# Editing a minibinder against a DUF6455 family protein

The target is a DUF6455 family protein from Phyllobacteriaceae.

Target sequence: MGNLADRIGAKARNMSEMFEQCGVAPTALAMDRLGFTLAAAARSCMLCPAEKECRLWLDLQGSAGRADPPSFCPNAGRIHRARELAL

Starting binder: MEELREFFKKMSKEEKKKLLGIIIILLGILDDKIEELEEELEEEESPEISKKFRILMMVHFFAVMAMYILMEIIAKDEAEEN

Backbone model:
Amino acid sequence: MGNLADRIGAKARNMSEMFEQCGVAPTALAMDRLGFTLAAAARSCMLCPAEKECRLWLDLQGSAGRADPPSFCPNAGRIHRARELAL
Amino acid sequence: MEELREFFKKMSKEEKKKLLGIIIILLGILDDKIEELEEELEEEESPEISKKFRILMMVHFFAVMAMYILMEIIAKDEAEEN
Repeated sequence: MGNLADRIGAKARNMSEMFEQCGVAPTALAMDRLGFTLAAAARSCMLCPAEKECRLWLDLQGSAGRADPPSFCPNAGRIHRARELAL
Repeated sequence: MEELREFFKKMSKEEKKKLLGIIIILLGILDDKIEELEEELEEEESPEISKKFRILMMVHFFAVMAMYILMEIIAKDEAEEN
């Protein structure tokens, strides 16, 4: 249970922490494909059913900050691509 | 952008979250319309359609920047709550 606003807030936090844990700057996604990449990432995260799994995964991460995204994350492909393009 | 950021910070936490949801929905609709116009331009060169396409691309980019700023503020709010 929970209202829509509570879910939006939790997912916004989770997405921000996921990018941080995986070493992806959100600004890199915002500039990629004239912003379409970040827009798609946000929609995918908002529609993601694995919010609890995501929160648990994030809580288990240390402070090292270059983890590979978990397979359940709808943004895993975007994260891998962004890290490759940072060359 | 500083003015937009200050505008968002004055909003209540509930208002910010609702606005974010609305922006994300609108961006999805805008993405679909932009794709439609792009397909039309592949079939026929039209100055009118080309102008609509460029305008929508600019609106899309601005909306994404607003979304990014709002998400950053909301994420910080959520991380700081007890």

All structures and binding outcomes here come from computer prediction, not from measurement.

## 1. What do methionine 67 to tyrosine and glutamate 78 to serine do?

Both sit in the binder's third helix, Met67 against target Leu38 and Ala42, and Glu78 against target Gly9 and Arg13. Predicted affinity decreases sharply, so the starting binder remains the best design so far. The mutant has no reliable modelled position on the target. Tyrosine may be too bulky, or serine too short.

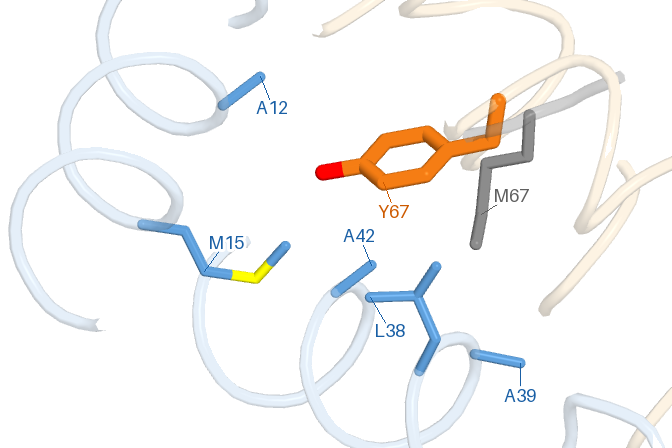
Methionine 67 to tyrosine near target Leu38 and Ala42, with the old side chain gray, the new one orange and target residues blue. Dashes in these pictures mark polar contacts in a single prediction; the description keeps to bonds found in a majority of the models.

## 2. How about lysine 17 to glutamate with alanine 75 to proline?

Lys17, in the binder's second helix, rests on target Ala5 and Gly9, while Ala75, in the third, grazes target Ala12, Arg13 and Ser16. The pair is predicted to diminish binding greatly and is dropped. Glu17 forms a salt bridge with target Arg13 but approaches the like charge of target Asp6. Proline, lacking a backbone hydrogen bond donor, may also distort its helix.

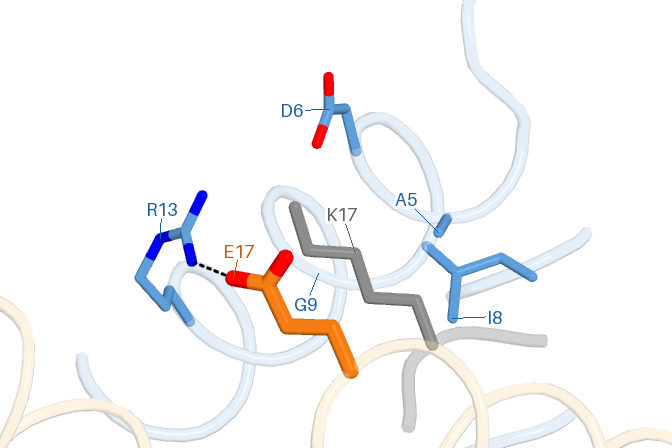
Lysine 17 to glutamate near target Asp6 and Arg13.

## 3. What follows from glutamate 14 to lysine, methionine 71 to phenylalanine and isoleucine 74 to valine?

The binder's Met71 lies against target Met15 and Ala42. Glu14 only brushes target Asn3 and Ala5, and Ile74 target Gly9 and Ala12. Predicted affinity holds about level, and the edits are not kept. Phe71 covers target Ala12, Met15 and Ser16, but lost packing at binder Phe61 and Met65 may offset that.

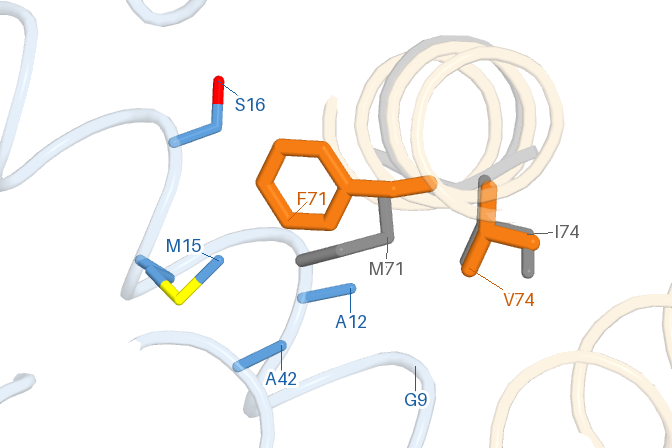
Methionine 71 to phenylalanine and isoleucine 74 to valine near target Gly9, Ala12 and Met15.

## 4. And leucine 20 to serine, isoleucine 24 to phenylalanine and alanine 79 to glutamate?

In the binder's second helix, Leu20 meets target Ile8, and Ile24 meets target Ala42, Arg43 and Met46. Ala79 skims target Arg13. A large predicted loss rules this mutant out, and its placement is uncertain. Serine gives up hydrophobic surface, while phenylalanine may overfill its space.

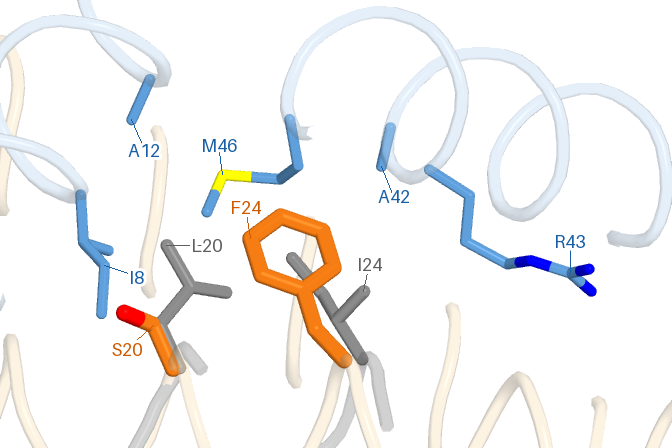
Isoleucine 24 to phenylalanine and leucine 20 to serine near target Ile8, Ala42 and Met46.

## 5. What comes of isoleucine 24 to leucine, isoleucine 34 to glycine and tyrosine 68 to proline?

Besides Ile24, this changes the binder's Ile34, which touches target Phe36, and Tyr68, which spans target Pro26, Thr27 and Leu38. The mutant scores far below the start and is discarded, with no dependable complex predicted. Glycine and proline both tend to destabilize helices, so the fold itself may suffer.

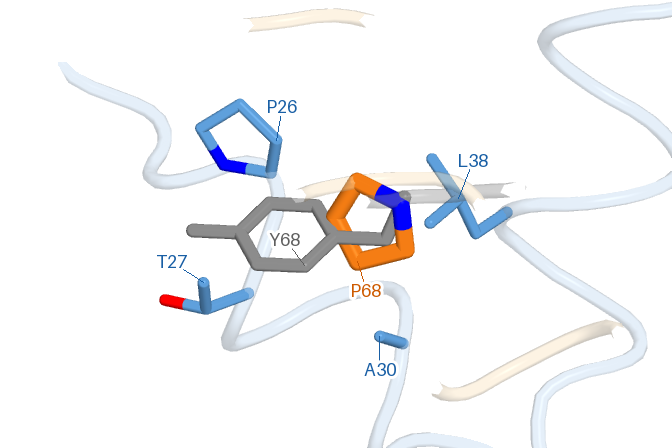
Tyrosine 68 to proline near target Pro26, Thr27 and Leu38.

## 6. Where do leucine 20 to isoleucine and glutamate 78 to aspartate lead?

The binder's Leu20 contacts target Ile8, and Glu78 target Gly9 and Arg13. Predicted affinity decreases steeply, and neither edit stays. Ile20 still meets Ile8, but the shorter Asp78 misses Gly9, and binder Ile24 and Asp31 lose packing. Small changes in shape may shift how both helices sit.

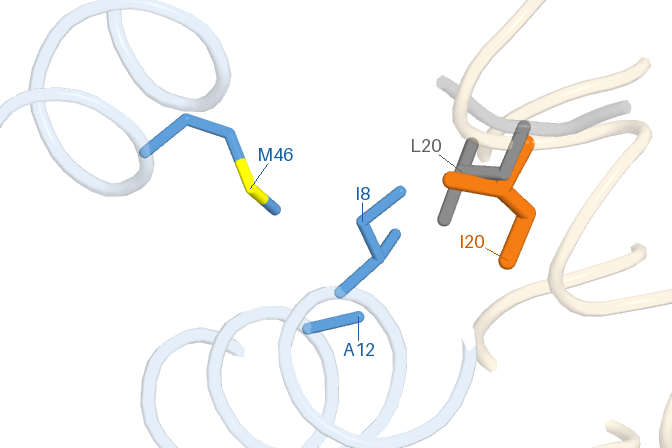
Leucine 20 to isoleucine near target Ile8 and Met46.

## 7. What about histidine 60 to leucine, phenylalanine 61 to leucine and tyrosine 68 to isoleucine?

Along the binder's third helix, His60 leans on target Phe36, Phe61 on target Met31 and Leu34, and Tyr68 on the patch around target Pro26. The result is a heavy predicted loss, and the start stands. No trustworthy binding arrangement emerges, perhaps because these flat rings together supply too much of the fit to spare.

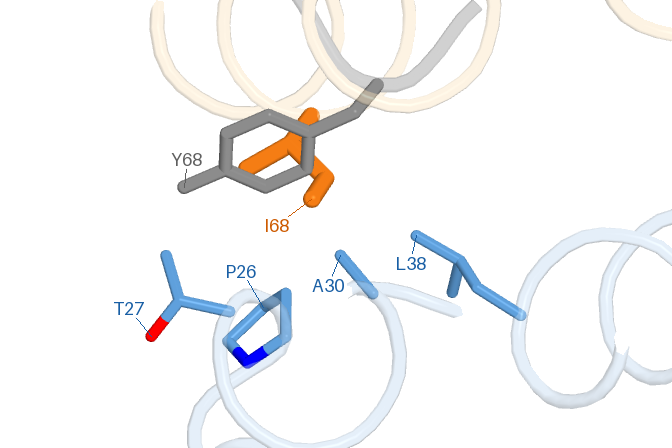
Tyrosine 68 to isoleucine near target Pro26 and Leu38.

## 8. How do leucine 27 to threonine and tyrosine 68 to leucine fare?

The binder's Leu27, in the second helix, hardly reaches target Ala39 and Arg43, while Tyr68 covers target Pro26, Thr27 and Leu38. The pair is predicted to boost binding and becomes the best design so far. Binder Thr27 settles on Ala39, and Leu68 keeps tyrosine's partners. Binder Val64, Met65 and Met67 all gain contacts, suggesting that the smaller side chains let the helices seat more closely.

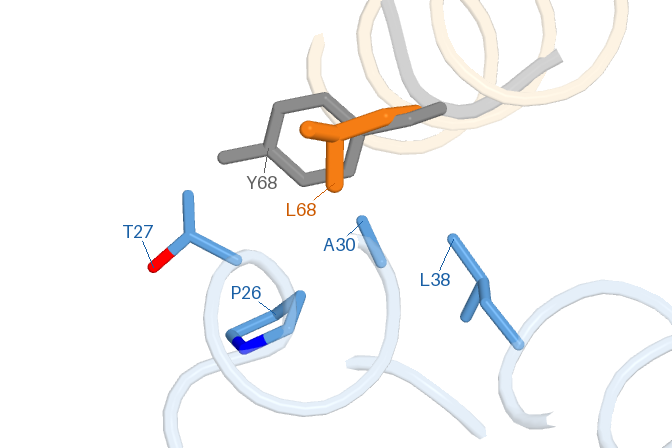
Tyrosine 68 to leucine near target Pro26, Thr27 and Leu38.

## 9. What happens with glycine 21 to serine and glutamate 78 to lysine?

The binder's Gly21 skims target Ile8, and Glu78 lies beside target Arg13. This mutant scores far below the best design so far and is set aside. Ser21 gains packing on Ile8, but Lys78 brings a positive charge near Arg13, and binder Glu14 now sits near the equally negative target Asp6. Repulsion plausibly contributes.

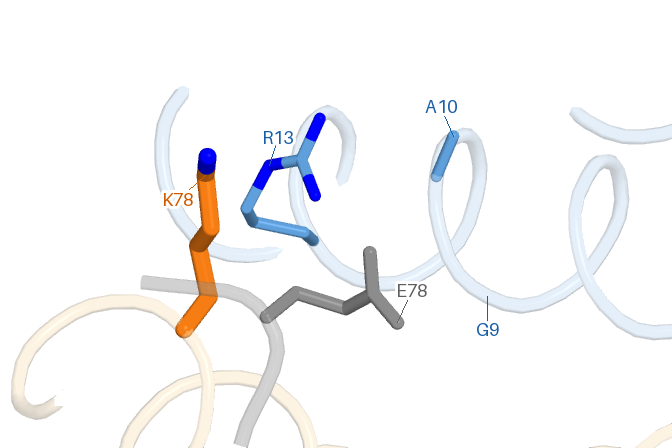
Glutamate 78 to lysine near target Gly9 and Arg13.

## 10. And histidine 60 to leucine, methionine 65 to glutamate and glutamate 78 to glutamine?

The binder's His60 touches target Phe36, Met65 target Ala30 and Met31, and Glu78 target Gly9 and Arg13. Predicted affinity decreases drastically, so none is retained. The mutant cannot be placed with confidence. Putting a charge against methionine's nonpolar partners could be costly, though the other edits may matter too.

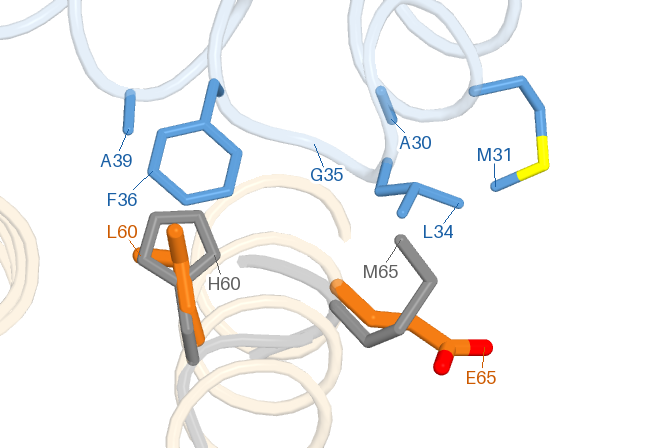
Histidine 60 to leucine and methionine 65 to glutamate near target Ala30, Met31 and Phe36, with the mutant laid onto the earlier design's pose.

## 11. What do aspartate 31 to glutamate and methionine 71 to phenylalanine bring?

The binder's Asp31 rests on target Phe36 and forms a salt bridge with target Arg43. Met71 now contacts target Met15 and Leu38. A predicted gain makes this the best design so far. Glu31 keeps both interactions, and Phe71 spreads across target Ala12, Met15, Ser16, Phe19 and Pro26. The ring suits that largely nonpolar pocket, but it also appeared in the unimproved mutant 3, so glutamate's longer reach or the earlier edits may matter.

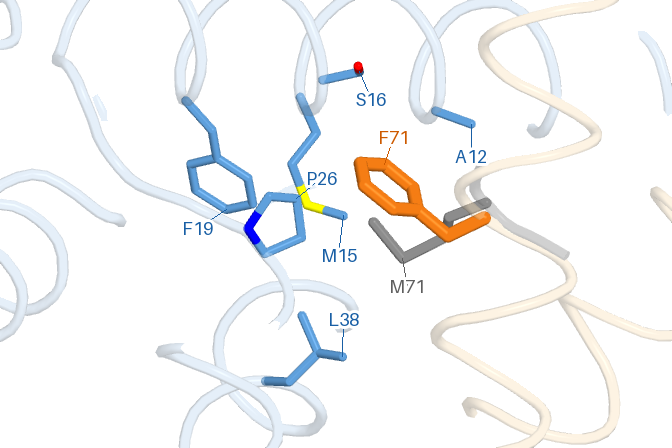
Methionine 71 to phenylalanine near target Met15, Phe19 and Pro26.

## 12. How about lysine 17 to arginine with glycine 21 to leucine?

The binder's Lys17 lies along target Ala5, Ile8 and Gly9, with Gly21 just brushing Ile8. Predicted affinity is essentially unchanged, and the pair is not adopted. Arg17 adds a salt bridge to target Asp6, and Leu21 reaches target Leu4 and Ile8. Binder Leu20 loses Ile8, however, so one contact may simply replace another.

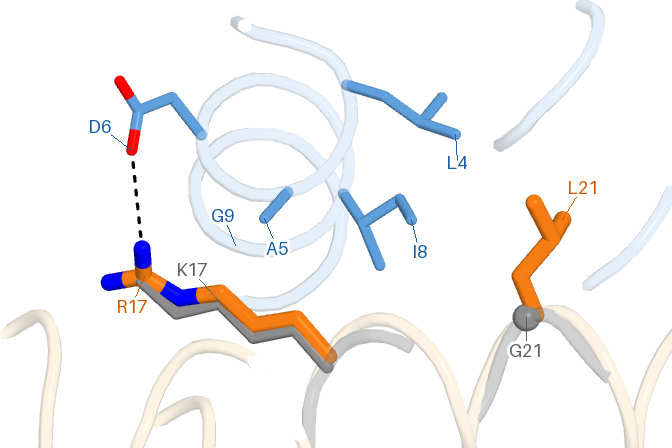
Lysine 17 to arginine and glycine 21 to leucine near target Leu4, Asp6 and Ile8.

## 13. What if lysine 17 to arginine comes with glutamate 31 to aspartate?

The binder's Lys17 runs along target Ala5, Ile8 and Gly9, and Glu31 engages target Phe36 and Arg43. This combination is predicted to diminish binding severely and is rejected. Asp31 keeps both partners, while Arg17 trades Ile8 for target Asp6, and binder Phe61 leaves target Met31. Since mutant 12 tolerated Arg17, suspicion falls on the shorter acid, though its contacts do not show why.

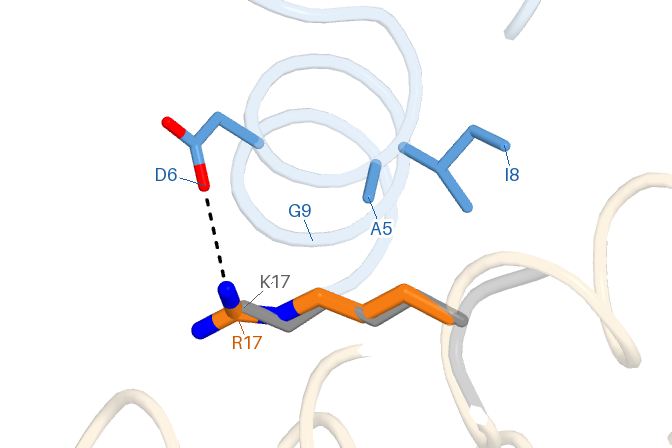
Lysine 17 to arginine near target Ala5, Asp6 and Gly9.

## 14. Where do threonine 27 to aspartate and valine 64 to threonine lead?

The binder's Thr27 touches target Ala39 and hydrogen bonds to target Arg43. Val64 nestles among target Ala30, Gly35 and Leu38. The mutant scores below the best design so far, which stays. Asp27 gains a salt bridge to Arg43 but leaves Ala39, and Thr64 retains only Gly35. The added polar interactions apparently do not repay the lost nonpolar packing.

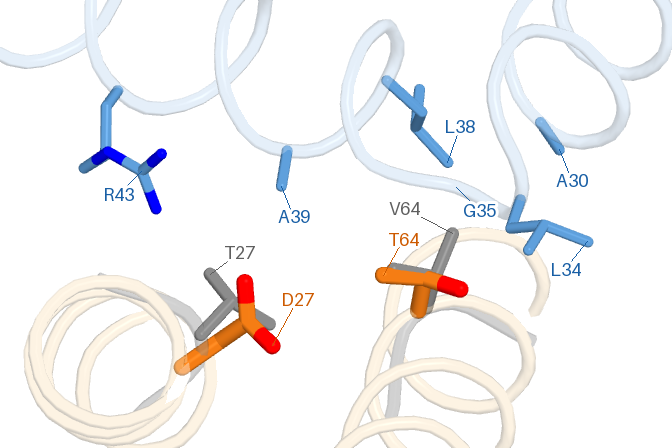
Valine 64 to threonine and threonine 27 to aspartate near target Gly35, Leu38 and Arg43.

## 15. What follows from glycine 28 to leucine and leucine 68 to phenylalanine?

The binder's Gly28 grazes target Arg43, and Leu68 sits on target Pro26, Thr27, Ala30 and Leu38. The predicted loss is large, and both edits are dropped. Leu28 presses on Arg43 and Phe68 keeps leucine's partners, yet binder Val64, Met67 and Phe71 each lose a contact. The extra bulk may prop the interface open.

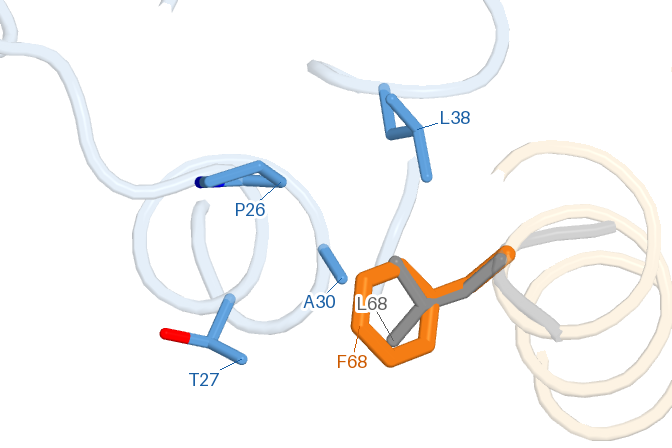
Leucine 68 to phenylalanine near target Pro26, Ala30 and Leu38.

## 16. And lysine 13 to arginine, lysine 17 to arginine and leucine 20 to tyrosine?

In the binder's second helix, Lys13 has no stable partner, Lys17 lines target Ala5, Ile8 and Gly9, and Leu20 meets Ile8. Predicted affinity increases, making this the best design so far. Binder Arg13 forms a salt bridge with target Asp6, Arg17 preserves lysine's packing, and Tyr20 spans Ile8 and target Met46, which binder Ile24 gives up. The charge pair and broader ring may both help, though neither is tested alone.

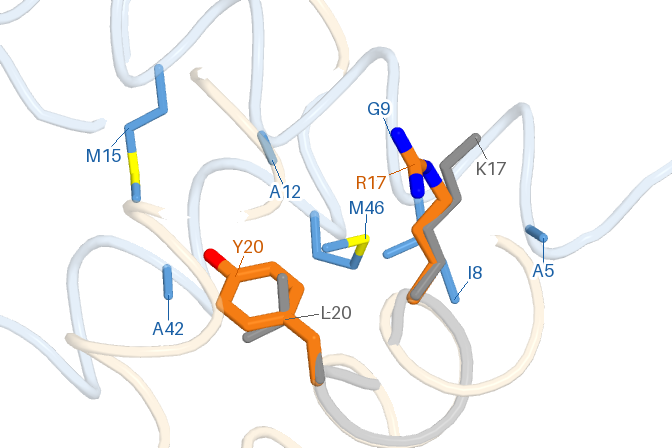
Lysine 17 to arginine and leucine 20 to tyrosine near target Ala5, Ile8 and Met46.

## 17. What comes of leucine 68 to aspartate and glutamate 78 to leucine?

The binder's Leu68 contacts target Pro26, Thr27 and Leu38, and Glu78 target Gly9 and Arg13. Predicted affinity decreases, so the edits are left behind. Asp68 touches target Ala30 and Leu38 but loses the other two, probably a poor setting for a charge. Leu78 keeps its partners but cannot complement the arginine's charge.

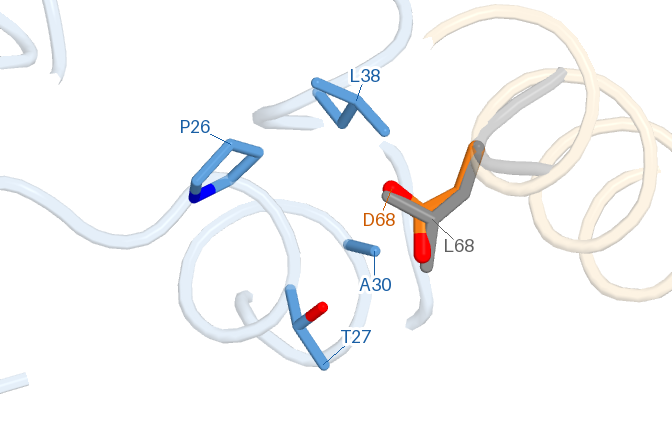
Leucine 68 to aspartate near target Pro26, Ala30 and Leu38.

## 18. How do arginine 17 to methionine, lysine 18 to glutamine and alanine 75 to glutamate fare?

The binder's Arg17 covers target Ala5, Ile8 and Gly9, while Lys18 brushes Ile8 and Ala75 brushes target Ser16. The mutant scores far below the best design so far and is not kept. Met17 preserves the packing and Glu75 hydrogen bonds to Ser16, but binder Phe61, Met65 and Phe71 each shed a contact. The edited residues' own contacts do not explain the decline.

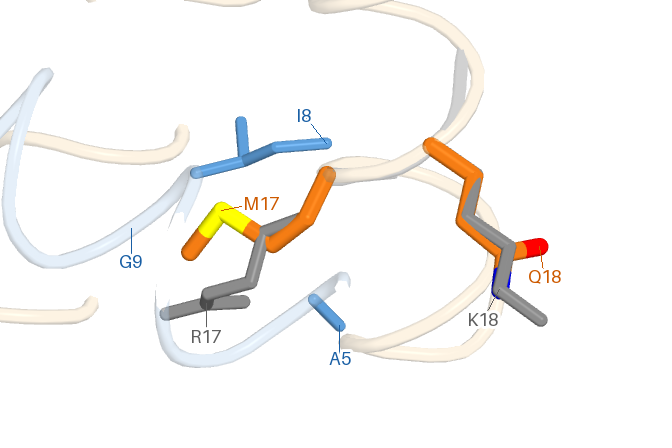
Arginine 17 to methionine and lysine 18 to glutamine near target Ala5, Ile8 and Gly9.

## 19. What about arginine 17 to valine with phenylalanine 61 to valine?

The binder's Arg17 stretches over target Ala5, Ile8 and Gly9, and Phe61 over target Met31 and Leu34. These edits are predicted to diminish binding and are discarded. Val17 misses Gly9, and Val61 only skims Leu34. Valine is probably too short to fill these spaces.

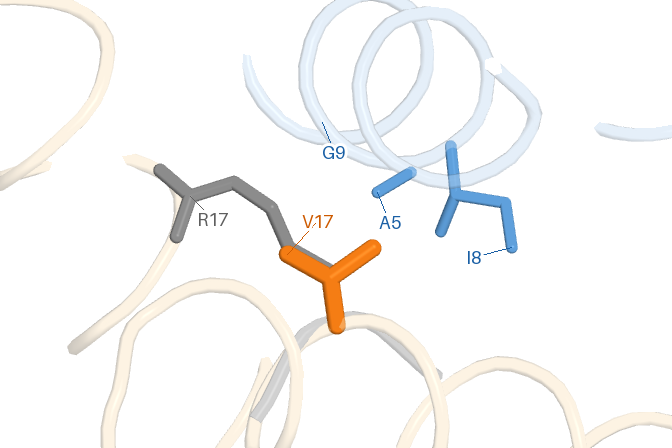
Arginine 17 to valine near target Ala5, Ile8 and Gly9.

## What does this target want from a binder?

The best design overall is mutant 16, which also carries the edits of mutants 8 and 11. Its predicted affinity is far above the start's, and its interface is modelled with confidence.

Final binder: MEELREFFKKMSREEKRKLYGIIIILTGILEDKIEELEEELEEEESPEISKKFRILMMVHFFAVMAMLILFEIIAKDEAEEN

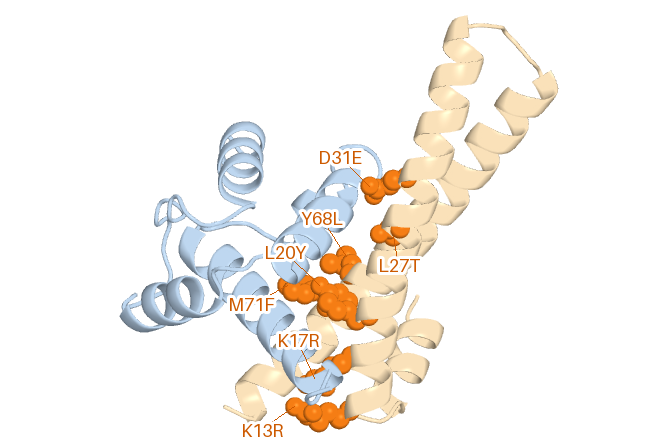
The final complex, with the target pale blue, the binder pale orange and side chains that differ from the start as orange spheres.

The predictions favor two binder helices presenting a closely fitted, mostly nonpolar face, though paired and triple edits leave each residue's share uncertain. On the third helix, they favor Phe61 and Met65 against target Met31, Val64 and Met67 against target Leu38, a medium-sized hydrophobic Leu68 by target Pro26, and aromatic Phe71 in the pocket around target Met15. Binder Ile34, Met57 and His60 surround target Phe36.

On the second helix, they favor a long, basic Arg17 along target Ala5 to Gly9, a broad Tyr20 between target Ile8 and Met46, Ile24 on target Ala42 and a compact Thr27 on target Ala39. Opposite charges complete the fit: binder Arg13 with target Asp6, Glu31 with target Arg43, and Glu78 near target Arg13.

The predictions argue against proline or new glycine in the helices, like charges close together, polar groups at binder positions 64, 65 and 68, added bulk at 28 and 68 together, and shorter side chains at 31, 61 or 78. A new salt bridge or hydrogen bond is not expected to help when it costs packing elsewhere.